Biochemist: The target is a Myxococcia protein containing a co-chaperone DjlA N-terminal domain, and the binder is a nanobody.

Target sequence: MSDAGFERNLLYCQIVAQLLIADAAVTDAERDFLERLMVRFGFDAQQKQAVFNGVDIGQPIDDKLAQLDAASRMQLLGELEAAAAVDGEIDEVELEIIDEVRRALAGDPSA

Starting nanobody: QVQLQESGGGLVQAGGSLRLSCAASGSTSNIYYMGWYRQAPGKEREQVAGIYSNGKTNYADSVKGRFTISRDNDTVYLQMNSLKPEDTAVYYCAAISIADYFLGRSPSYWGQGTQVTVSS

A model of the two together, with the target as the first chain:
């Protein structure tokens, strides 16, 4: 995996982690969702640690989302929606965040 | 590194009150959860109360309605009211980093503990 590919996948996982901690308690299913994602990207233990080191509870998610390319933002939205539909483990607060991401992507101008 | 300093323990009569404090210092920005654990003689350490970085709280069933956890910056307080002899234990402050919380690990940092003794 190229450094650019790793940096994209790292940012992707950091966004997911930050969305999951928006609620006070992360469920086992939500933790498992992030773990499966990191495994799919081929992250080792050091790379998994880098995901969590980059999560900043005080930062708006919007800044990280803006750094992710448009194709990856669409992929992210699709994966969050699929997880919510299958497990029912992503709670209503996180569904509201998914809706905000969806609206932002729908309003994104194409050049 | 994070250092945790407890204070406020002591001897109190049943029905009385105590307030524990835990001051965190060092690299505190990665702390996701701070809380209190207790260990009575011959028993396993158990969670008592905790507070997440967003201010949401949780409590063990045995202390609900009697204990209140709160936070002011990097200091966490445990107000213990209506104390019972069964609350006698060493109380430990603990902090859990974001990484340790997500990975299901033990708390990242522990205080030295403070004794609470409730006499009947």
């Amino acid at each position: 995996m190229s450094d650019a590919g790793f940096e994209r996948n790292l940012l992707y996982c950091q966004i997911v982690a930050q969305l999951l901690i928006a609620d006070a308690a992360v469920t086992d299913a939500e933790r498992d969702f992030l773990e499966r994602l990191m495994v799919r990207f081929g992250f080792d233990a050091q790379q998994k640690q880098a995901v969590f080191n980059g999560v900043d509870i005080g930062q708006p998610i919007d800044d990280k989302l803006a750094q992710l390319d448009a194709a990856s933002r669409m992929q992210l939205l699709g994966e969050l929606e699929a997880a919510a539909a299958v497990d029912g483990e992503i709670d209503e607060v996180e569904l509201e965040i998914i809706d905000e991401v969806r609206r932002a992507l729908a309003g994104d101008p194409s050049a | 590194q994070v250092q945790l300093q407890e204070s406020g323990g002591g001897l109190v009569q049943a029905g009385g009150s105590l307030r524990l404090s835990c001051a965190a210092s060092g690299s505190t920005s990665n702390i996701y959860y701070m809380g209190w654990y207790r260990q009575a003689p011959g028993k396993e350490r158990e969670q008592v109360a905790g507070i997440y970085s967003n201010g949401k709280t949780n409590y063990a069933d045995s202390v609900k309605g009697r204990f209140t956890i709160s936070r002011d910056n990097d200091t966490v307080y445990l107000q213990m009211n209506s104390l019972k002899p069964e609350d006698t234990a060493v109380y430990y402050c603990a902090a859990i980093s974001i990484a340790d919380y997500f990975l299901g690990r033990s708390p990242s940092y522990w205080g030295q503990g403070t004794q609470v003794t409730v006499s009947s």

What does the binding site look like?

Structural biologist: It combines helical target residues, including Leu20, Ile21, Arg31, Leu34 and Phe52, with loops around Ala24 and Ile57. Both chains are numbered sequentially, without an antibody scheme. All structures and binding effects here are computed and would need confirming by experiment.

Biochemist: Would changing the binder's Tyr52 to Leu hurt binding?

Structural biologist: Yes, it's predicted to hurt. This CDR2 tyrosine rests against target Ala24 and Ala25, and the mutant has no reliable bound arrangement. A flat ring may cover that loop better than a branched chain does.

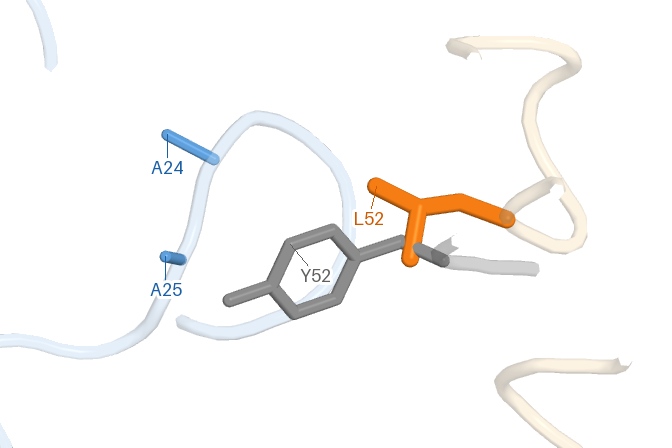
Binder Tyr52 to Leu, with the old side chain gray, the new one orange, and target Ala24 and Ala25 blue. The close-ups each come from a single predicted structure, whose polar contacts are dashed; the description keeps to bonds found in a majority of the models.

Biochemist: Does Tyr32 to Asn together with Ile98 to Val make a better or a worse binder?

Structural biologist: A worse one, by prediction. In CDR1, Tyr32 touches target Ile21 and hydrogen-bonds to the Ala24 backbone, while Ile98 in CDR3 meets target Phe52 and Ile57. Both side chains shrink, but the mutant's placement is uncertain, and this pair alone can't apportion blame.

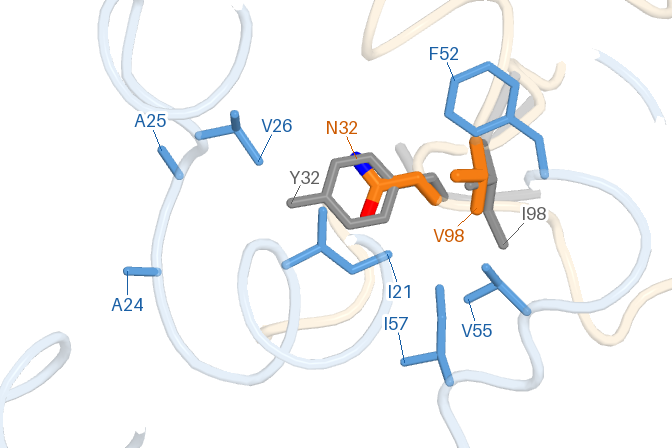
Binder Tyr32 to Asn and Ile98 to Val, near target Ile21, Ala24, Phe52 and Ile57.

Biochemist: Is Tyr32 to Asn alone expected to increase affinity?

Structural biologist: No, a decrease is expected, and no convincing complex emerges. In this background, the shorter asparagine may be unable to make up for the ring's contact with target Ile21.

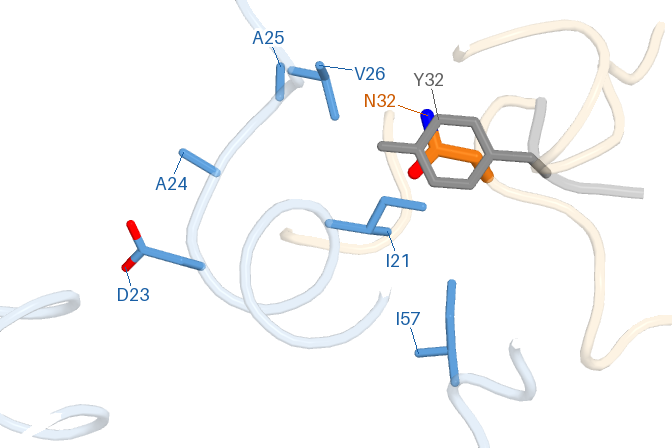
Binder Tyr32 to Asn, beside target Ile21, Ala24 and Ala25.

Biochemist: With only Ile98 to Val, does the mutant retain less affinity than the current lead?

Structural biologist: No, it's predicted to retain about the same. Valine is one carbon smaller but still branched and hydrophobic, keeping target Phe52 and Ile57 and also meeting Val55. The starting design remains the current lead.

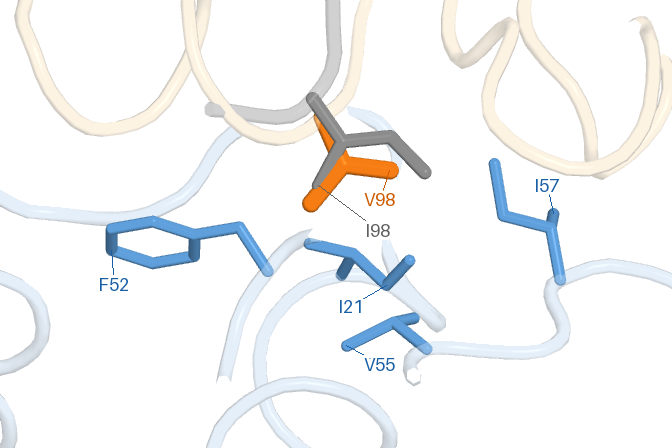
Binder Ile98 to Val, among target Ile21, Phe52, Val55 and Ile57.

Biochemist: What about Asn54 to Tyr with Tyr101 to Arg? Worth it?

Structural biologist: Probably not; binding is predicted to fall. Asn54 in CDR2 touches target Ala24. Tyr101 in CDR3 lies against target Val26 and hydrogen-bonds to its backbone, while its own backbone bonds to target Arg31. A second arginine there might be repelled, but with two replacements and no dependable structure, that is conjecture.

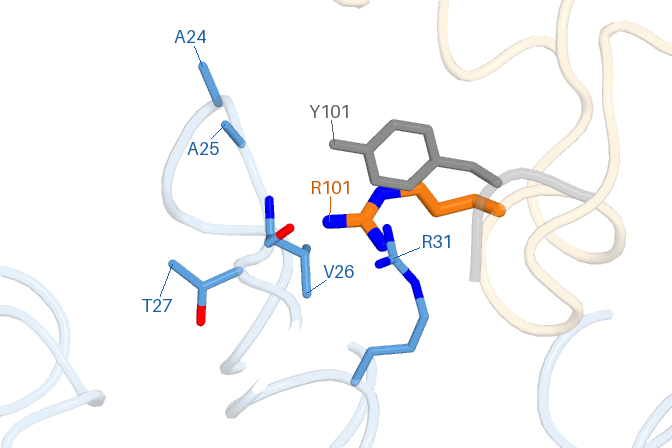
Binder Tyr101 to Arg, laid onto the earlier design's pose near target Val26, Thr27 and Arg31.

Biochemist: Does Tyr32 to Glu weaken the interaction?

Structural biologist: Yes, the modelled interaction weakens. The new contacts can't be trusted, but trading an aromatic ring for a charge beside the target's hydrophobic Ile21 is plausibly costly.

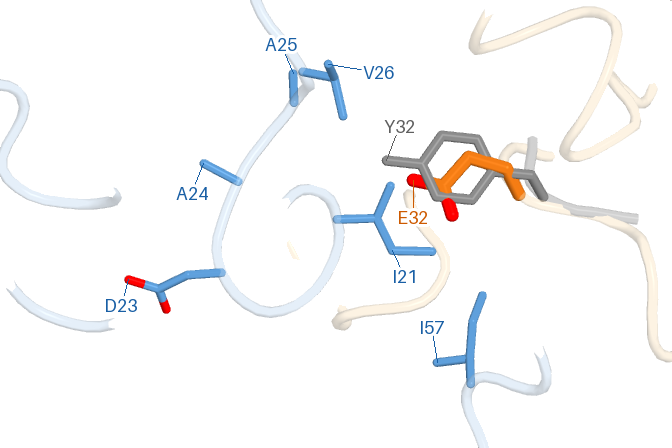
Binder Tyr32 to Glu, near target Ile21, Asp23 and Ala24.

Biochemist: Would Ser53 to Ala hurt how the binder sticks?

Structural biologist: No, no real effect is predicted. Either residue at this CDR2 position only grazes target Ile57, so the hydroxyl seems to contribute little. The current lead keeps its serine.

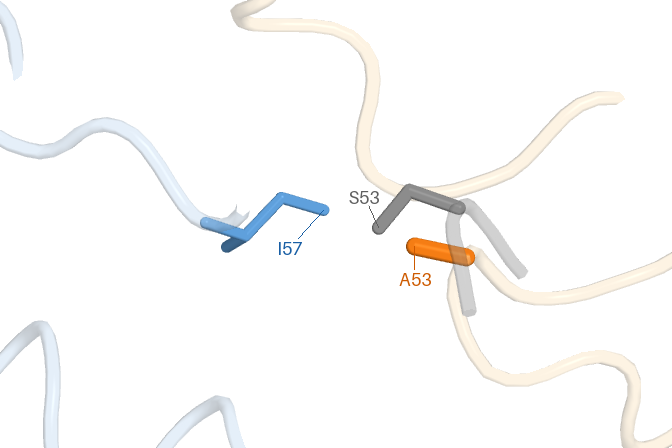
Binder Ser53 to Ala, with target Ile57.

Biochemist: Is the binder better or worse with Tyr101 to Lys?

Structural biologist: Worse, in the prediction. The ring that lies on target Val26 is gone, and the mutant can't be placed with confidence. As with arginine, I suspect a positive charge is unwelcome near target Arg31.

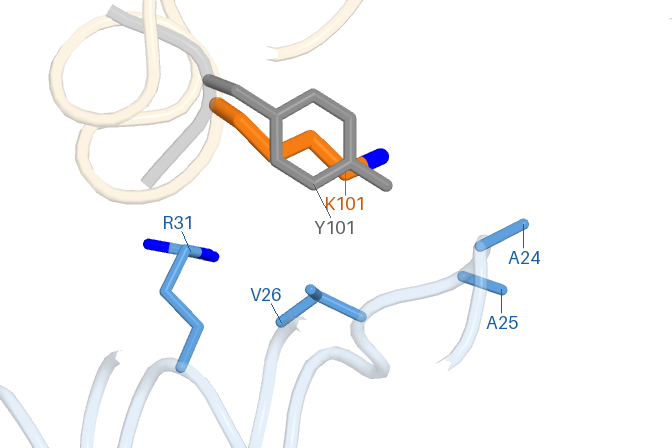
Binder Tyr101 to Lys, near target Val26 and Arg31.

Biochemist: Should Tyr101 to Phe plus Leu103 to Ala raise affinity?

Structural biologist: No, a drop is expected. Phenylalanine lacks the hydroxyl that can bond to the target's Val26 backbone, and alanine trims a CDR3 side chain resting on target Phe52. The resulting geometry is unclear, and either replacement could be responsible.

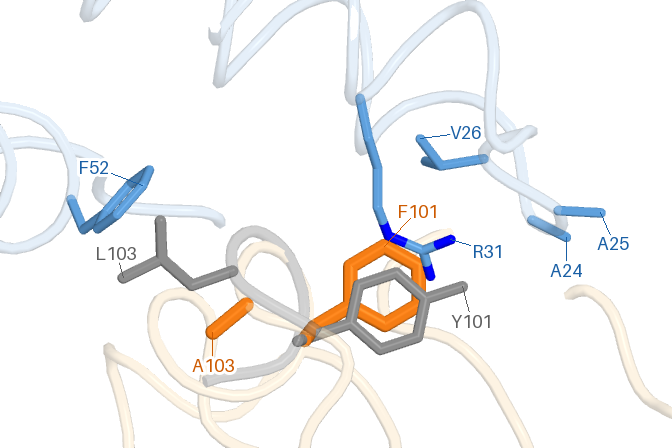
Binder Tyr101 to Phe and Leu103 to Ala, with target Val26, Arg31 and Phe52.

Biochemist: Does the Phe102 to Ile mutant hold less affinity than the current lead?

Structural biologist: Yes, it's computed to hold less. Phe102 in CDR3 occupies a hydrophobic pocket formed by target Ala17, Leu20, Ile21, Val26, Leu34 and Phe52. The mutant gives no trustworthy complex, but isoleucine probably lacks the size and shape to fill that space.

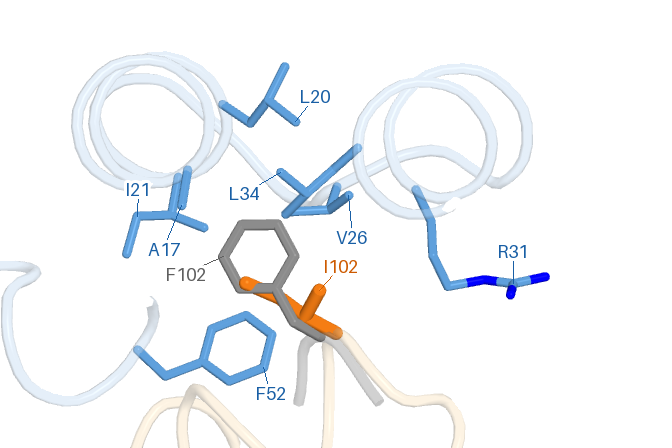
Binder Phe102 to Ile, among target Ala17, Leu20, Ile21, Val26, Leu34 and Phe52.

Biochemist: Is Ile98 to Thr worth making?

Structural biologist: Probably not; predicted binding falls, and the bound position becomes uncertain. Threonine is shaped like the tolerated valine but has a hydroxyl in place of a methyl. That suggests the patch at target Phe52 and Ile57 needs a nonpolar partner.

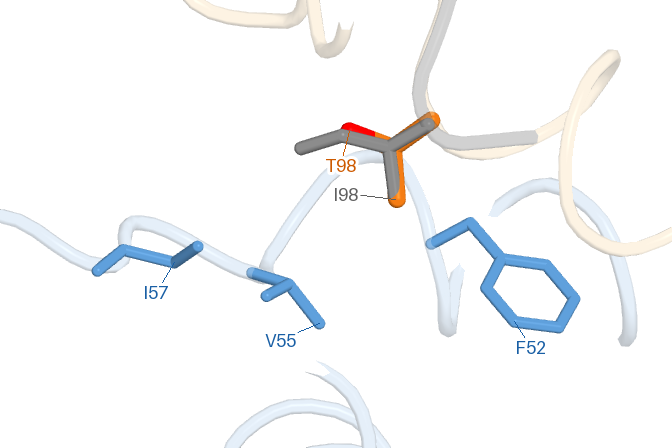
Binder Ile98 to Thr, beside target Phe52, Val55 and Ile57.

Biochemist: Does Tyr52 to Gly with Ser53 to Ile weaken the interaction?

Structural biologist: Yes, it's predicted to. Glycine removes the ring covering target Ala24 and Ala25, while isoleucine adds bulk near target Ile57. Losing the ring would fit the earlier leucine result, but there is no reliable structure and the two effects aren't separated.

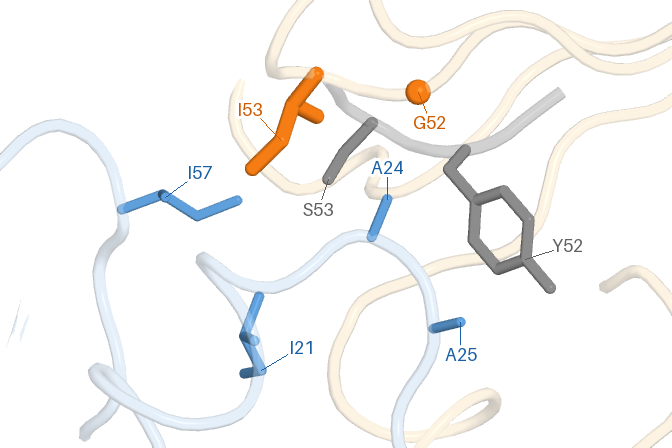
Binder Tyr52 to Gly and Ser53 to Ile, near target Ala24, Ala25 and Ile57.

Biochemist: Would Tyr101 to Thr hurt binding?

Structural biologist: No, it's actually predicted to help. Threonine gives up the tyrosine's packing and hydrogen bond at target Val26 but keeps the backbone bond to target Arg31, and binder Ile98 gains contact with target Ile21. Perhaps a small, uncharged residue lets CDR3 settle more snugly. This mutant becomes the current lead.

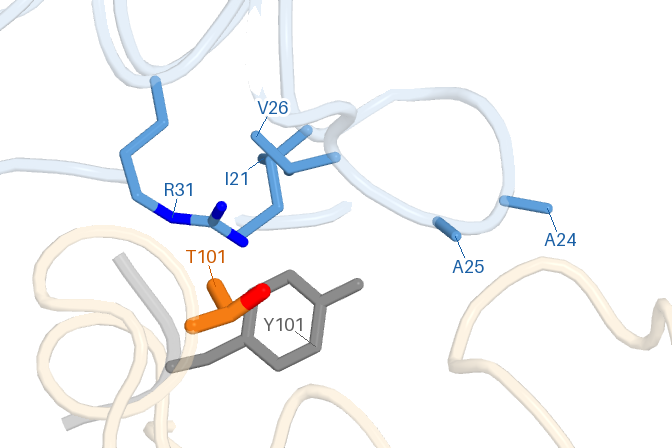
Binder Tyr101 to Thr, near target Ile21, Val26 and Arg31.

Biochemist: On that background, does Ile98 to Val give a better or a worse binder?

Structural biologist: A better one, by prediction, so it joins Thr101 in the current lead. Both side chains touch target Ile21, Phe52, Val55 and Ile57, so the contacts don't explain the gain. The same replacement is neutral alongside Tyr101, which shows how much context matters.

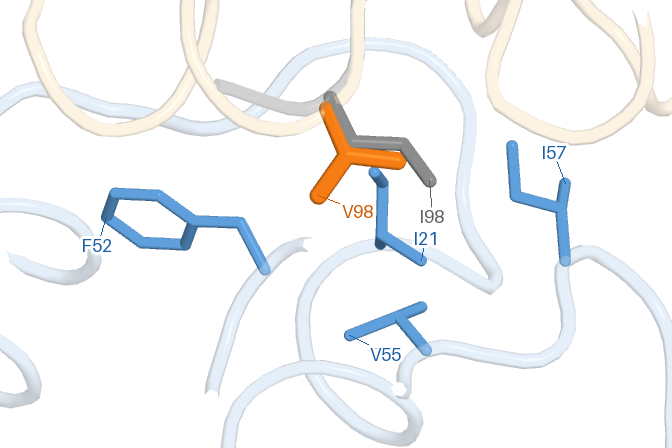
Binder Ile98 to Val, with target Ile21, Phe52, Val55 and Ile57.

Biochemist: Is Tyr32 to Asn with Leu103 to Gly expected to increase affinity?

Structural biologist: Yes, an increase is expected, and both are carried forward. In the current lead, Tyr32 touches target Ile21 and Ile57 and bonds to the Ala24 and Ala25 backbones. Asn32 keeps all but the Ala25 bond and also nestles against Ala24. Gly103 gives up leucine's contact with target Phe52 and only brushes target Arg31.

Elsewhere in CDR1, Ser29 gains a hydrogen bond to target Asp56 and a backbone-to-backbone bond with Ile57, and binder Asn30 bonds to the target's Val55 backbone. Binder Tyr52 loses target Ala25, and binder Lys56 loses a salt bridge to target Asp23. The smaller residues may let CDR1 approach more closely. Since Asn32 alone hurts the starting design, its success here could depend on Gly103, the earlier replacements, or both.

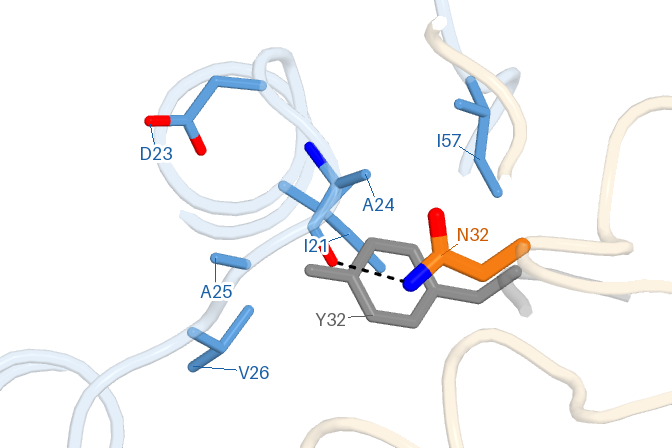
Binder Tyr32 to Asn, among target Ile21, Ala24, Ala25 and Ile57.

Biochemist: Does Ser53 to Asn with Val98 to Met leave less affinity than the current lead?

Structural biologist: Yes, far less is predicted. Asn53 now rests on target Ile57, but Met98 loses target Ile21 and Phe52, keeping only Val55 and Ile57. Binder Ser29 loses both hydrogen bonds, and Asn30 loses one to the target's Phe52 backbone. Long, flexible methionine may fit poorly, though Asn53 could share the blame.

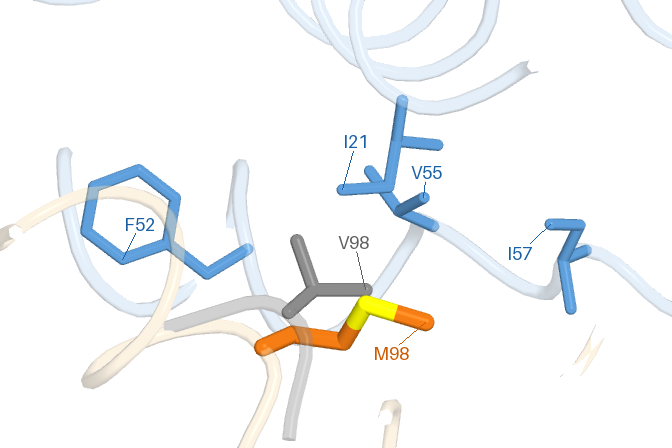
Binder Val98 to Met, near target Ile21, Phe52, Val55 and Ile57.

Biochemist: How about the binder's Ile31 to Leu with Phe102 to Ile? Worth it?

Structural biologist: Probably not; binding is predicted to fall sharply. Position 31 in CDR1 hardly reaches target Ile57 either way. Ile102 keeps target Ala17, Ile21, Phe52 and the backbone bond to Arg31, and adds Val55, but loses Leu20, Val26 and Leu34. The same Ser29 and Asn30 bonds disappear from the binder. An underfilled pocket is the likely problem, since Ile102 alone also harms the starting design.

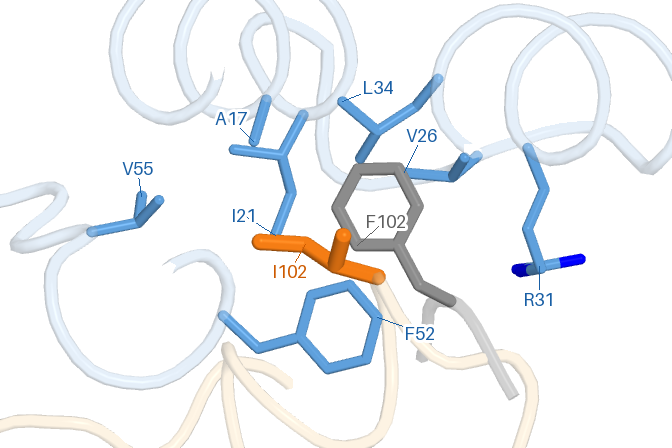
Binder Phe102 to Ile, with target Ala17, Ile21, Val26, Leu34, Phe52 and Val55.

Biochemist: Does Ala99 to Thr weaken the interaction?

Structural biologist: Yes, the modelled interaction weakens greatly. This CDR3 residue stays against target Phe52 and even gains a hydrogen bond to target Gln49. However, binder Ser29 loses its bonds to target Asp56 and Ile57, and binder Asn30 its bond to the target's Val55 backbone. The extra bulk may shift the nanobody enough to disengage that part of CDR1.

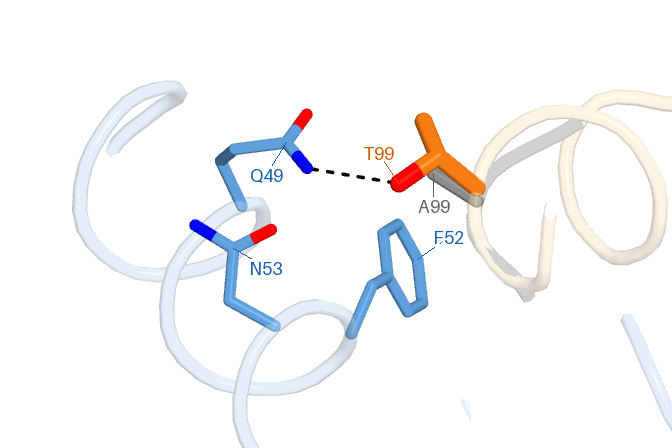
Binder Ala99 to Thr, beside target Gln49, Phe52 and Asn53.

Biochemist: Which design comes out best overall?

Structural biologist: The one combining Tyr32 to Asn, Ile98 to Val, Tyr101 to Thr and Leu103 to Gly. It is predicted to bind far better than the start, with a confidently modelled interface.

Final nanobody: QVQLQESGGGLVQAGGSLRLSCAASGSTSNINYMGWYRQAPGKEREQVAGIYSNGKTNYADSVKGRFTISRDNDTVYLQMNSLKPEDTAVYYCAAISVADTFGGRSPSYWGQGTQVTVSS

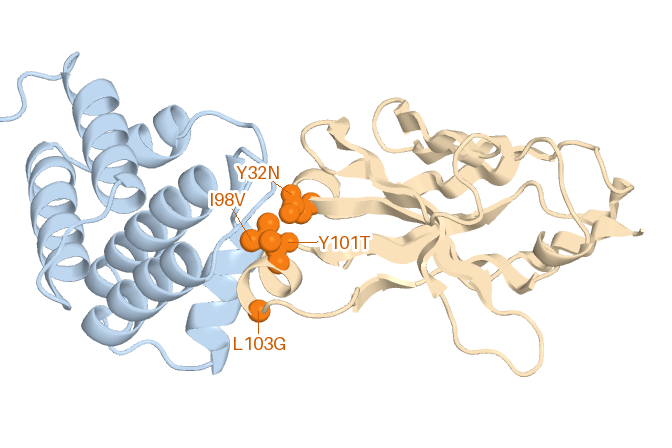
The whole final complex, with the target pale blue, the binder pale orange and the side chains that differ from the start as orange spheres.

Biochemist: So what does this target want from a binder?

Structural biologist: The predictions favor a hydrophobic CDR3 anchor: aromatic Phe102 in the pocket around target Leu20, Val26 and Leu34, compact Val98 against target Ile21, Phe52, Val55 and Ile57, and small Ala99 on target Phe52. At binder position 101 they favor neutral threonine, which in the final complex touches target Ile21 and Val26 while its backbone bonds to Arg31.

Around that anchor, they favor hydrogen bonds from binder Ser29 and Asn30 to the target stretch from Phe52 to Ile57, and every large loss coincides with several of these breaking. Binder Tyr52 and Asn54 cover target Ala24, with Asn54 also bonding to the target's Asp23 backbone. The binder's Asn32 and Gly103 are supported only as a pair, with Val98 and Thr101 already present.

On the binder, the predictions argue against negative charge at 32, positive charge at 101, a polar or possibly a long side chain at 98, extra bulk at 99, and losing the ring at 52 or 102. They also suggest judging any new contact by what it costs across the rest of the interface.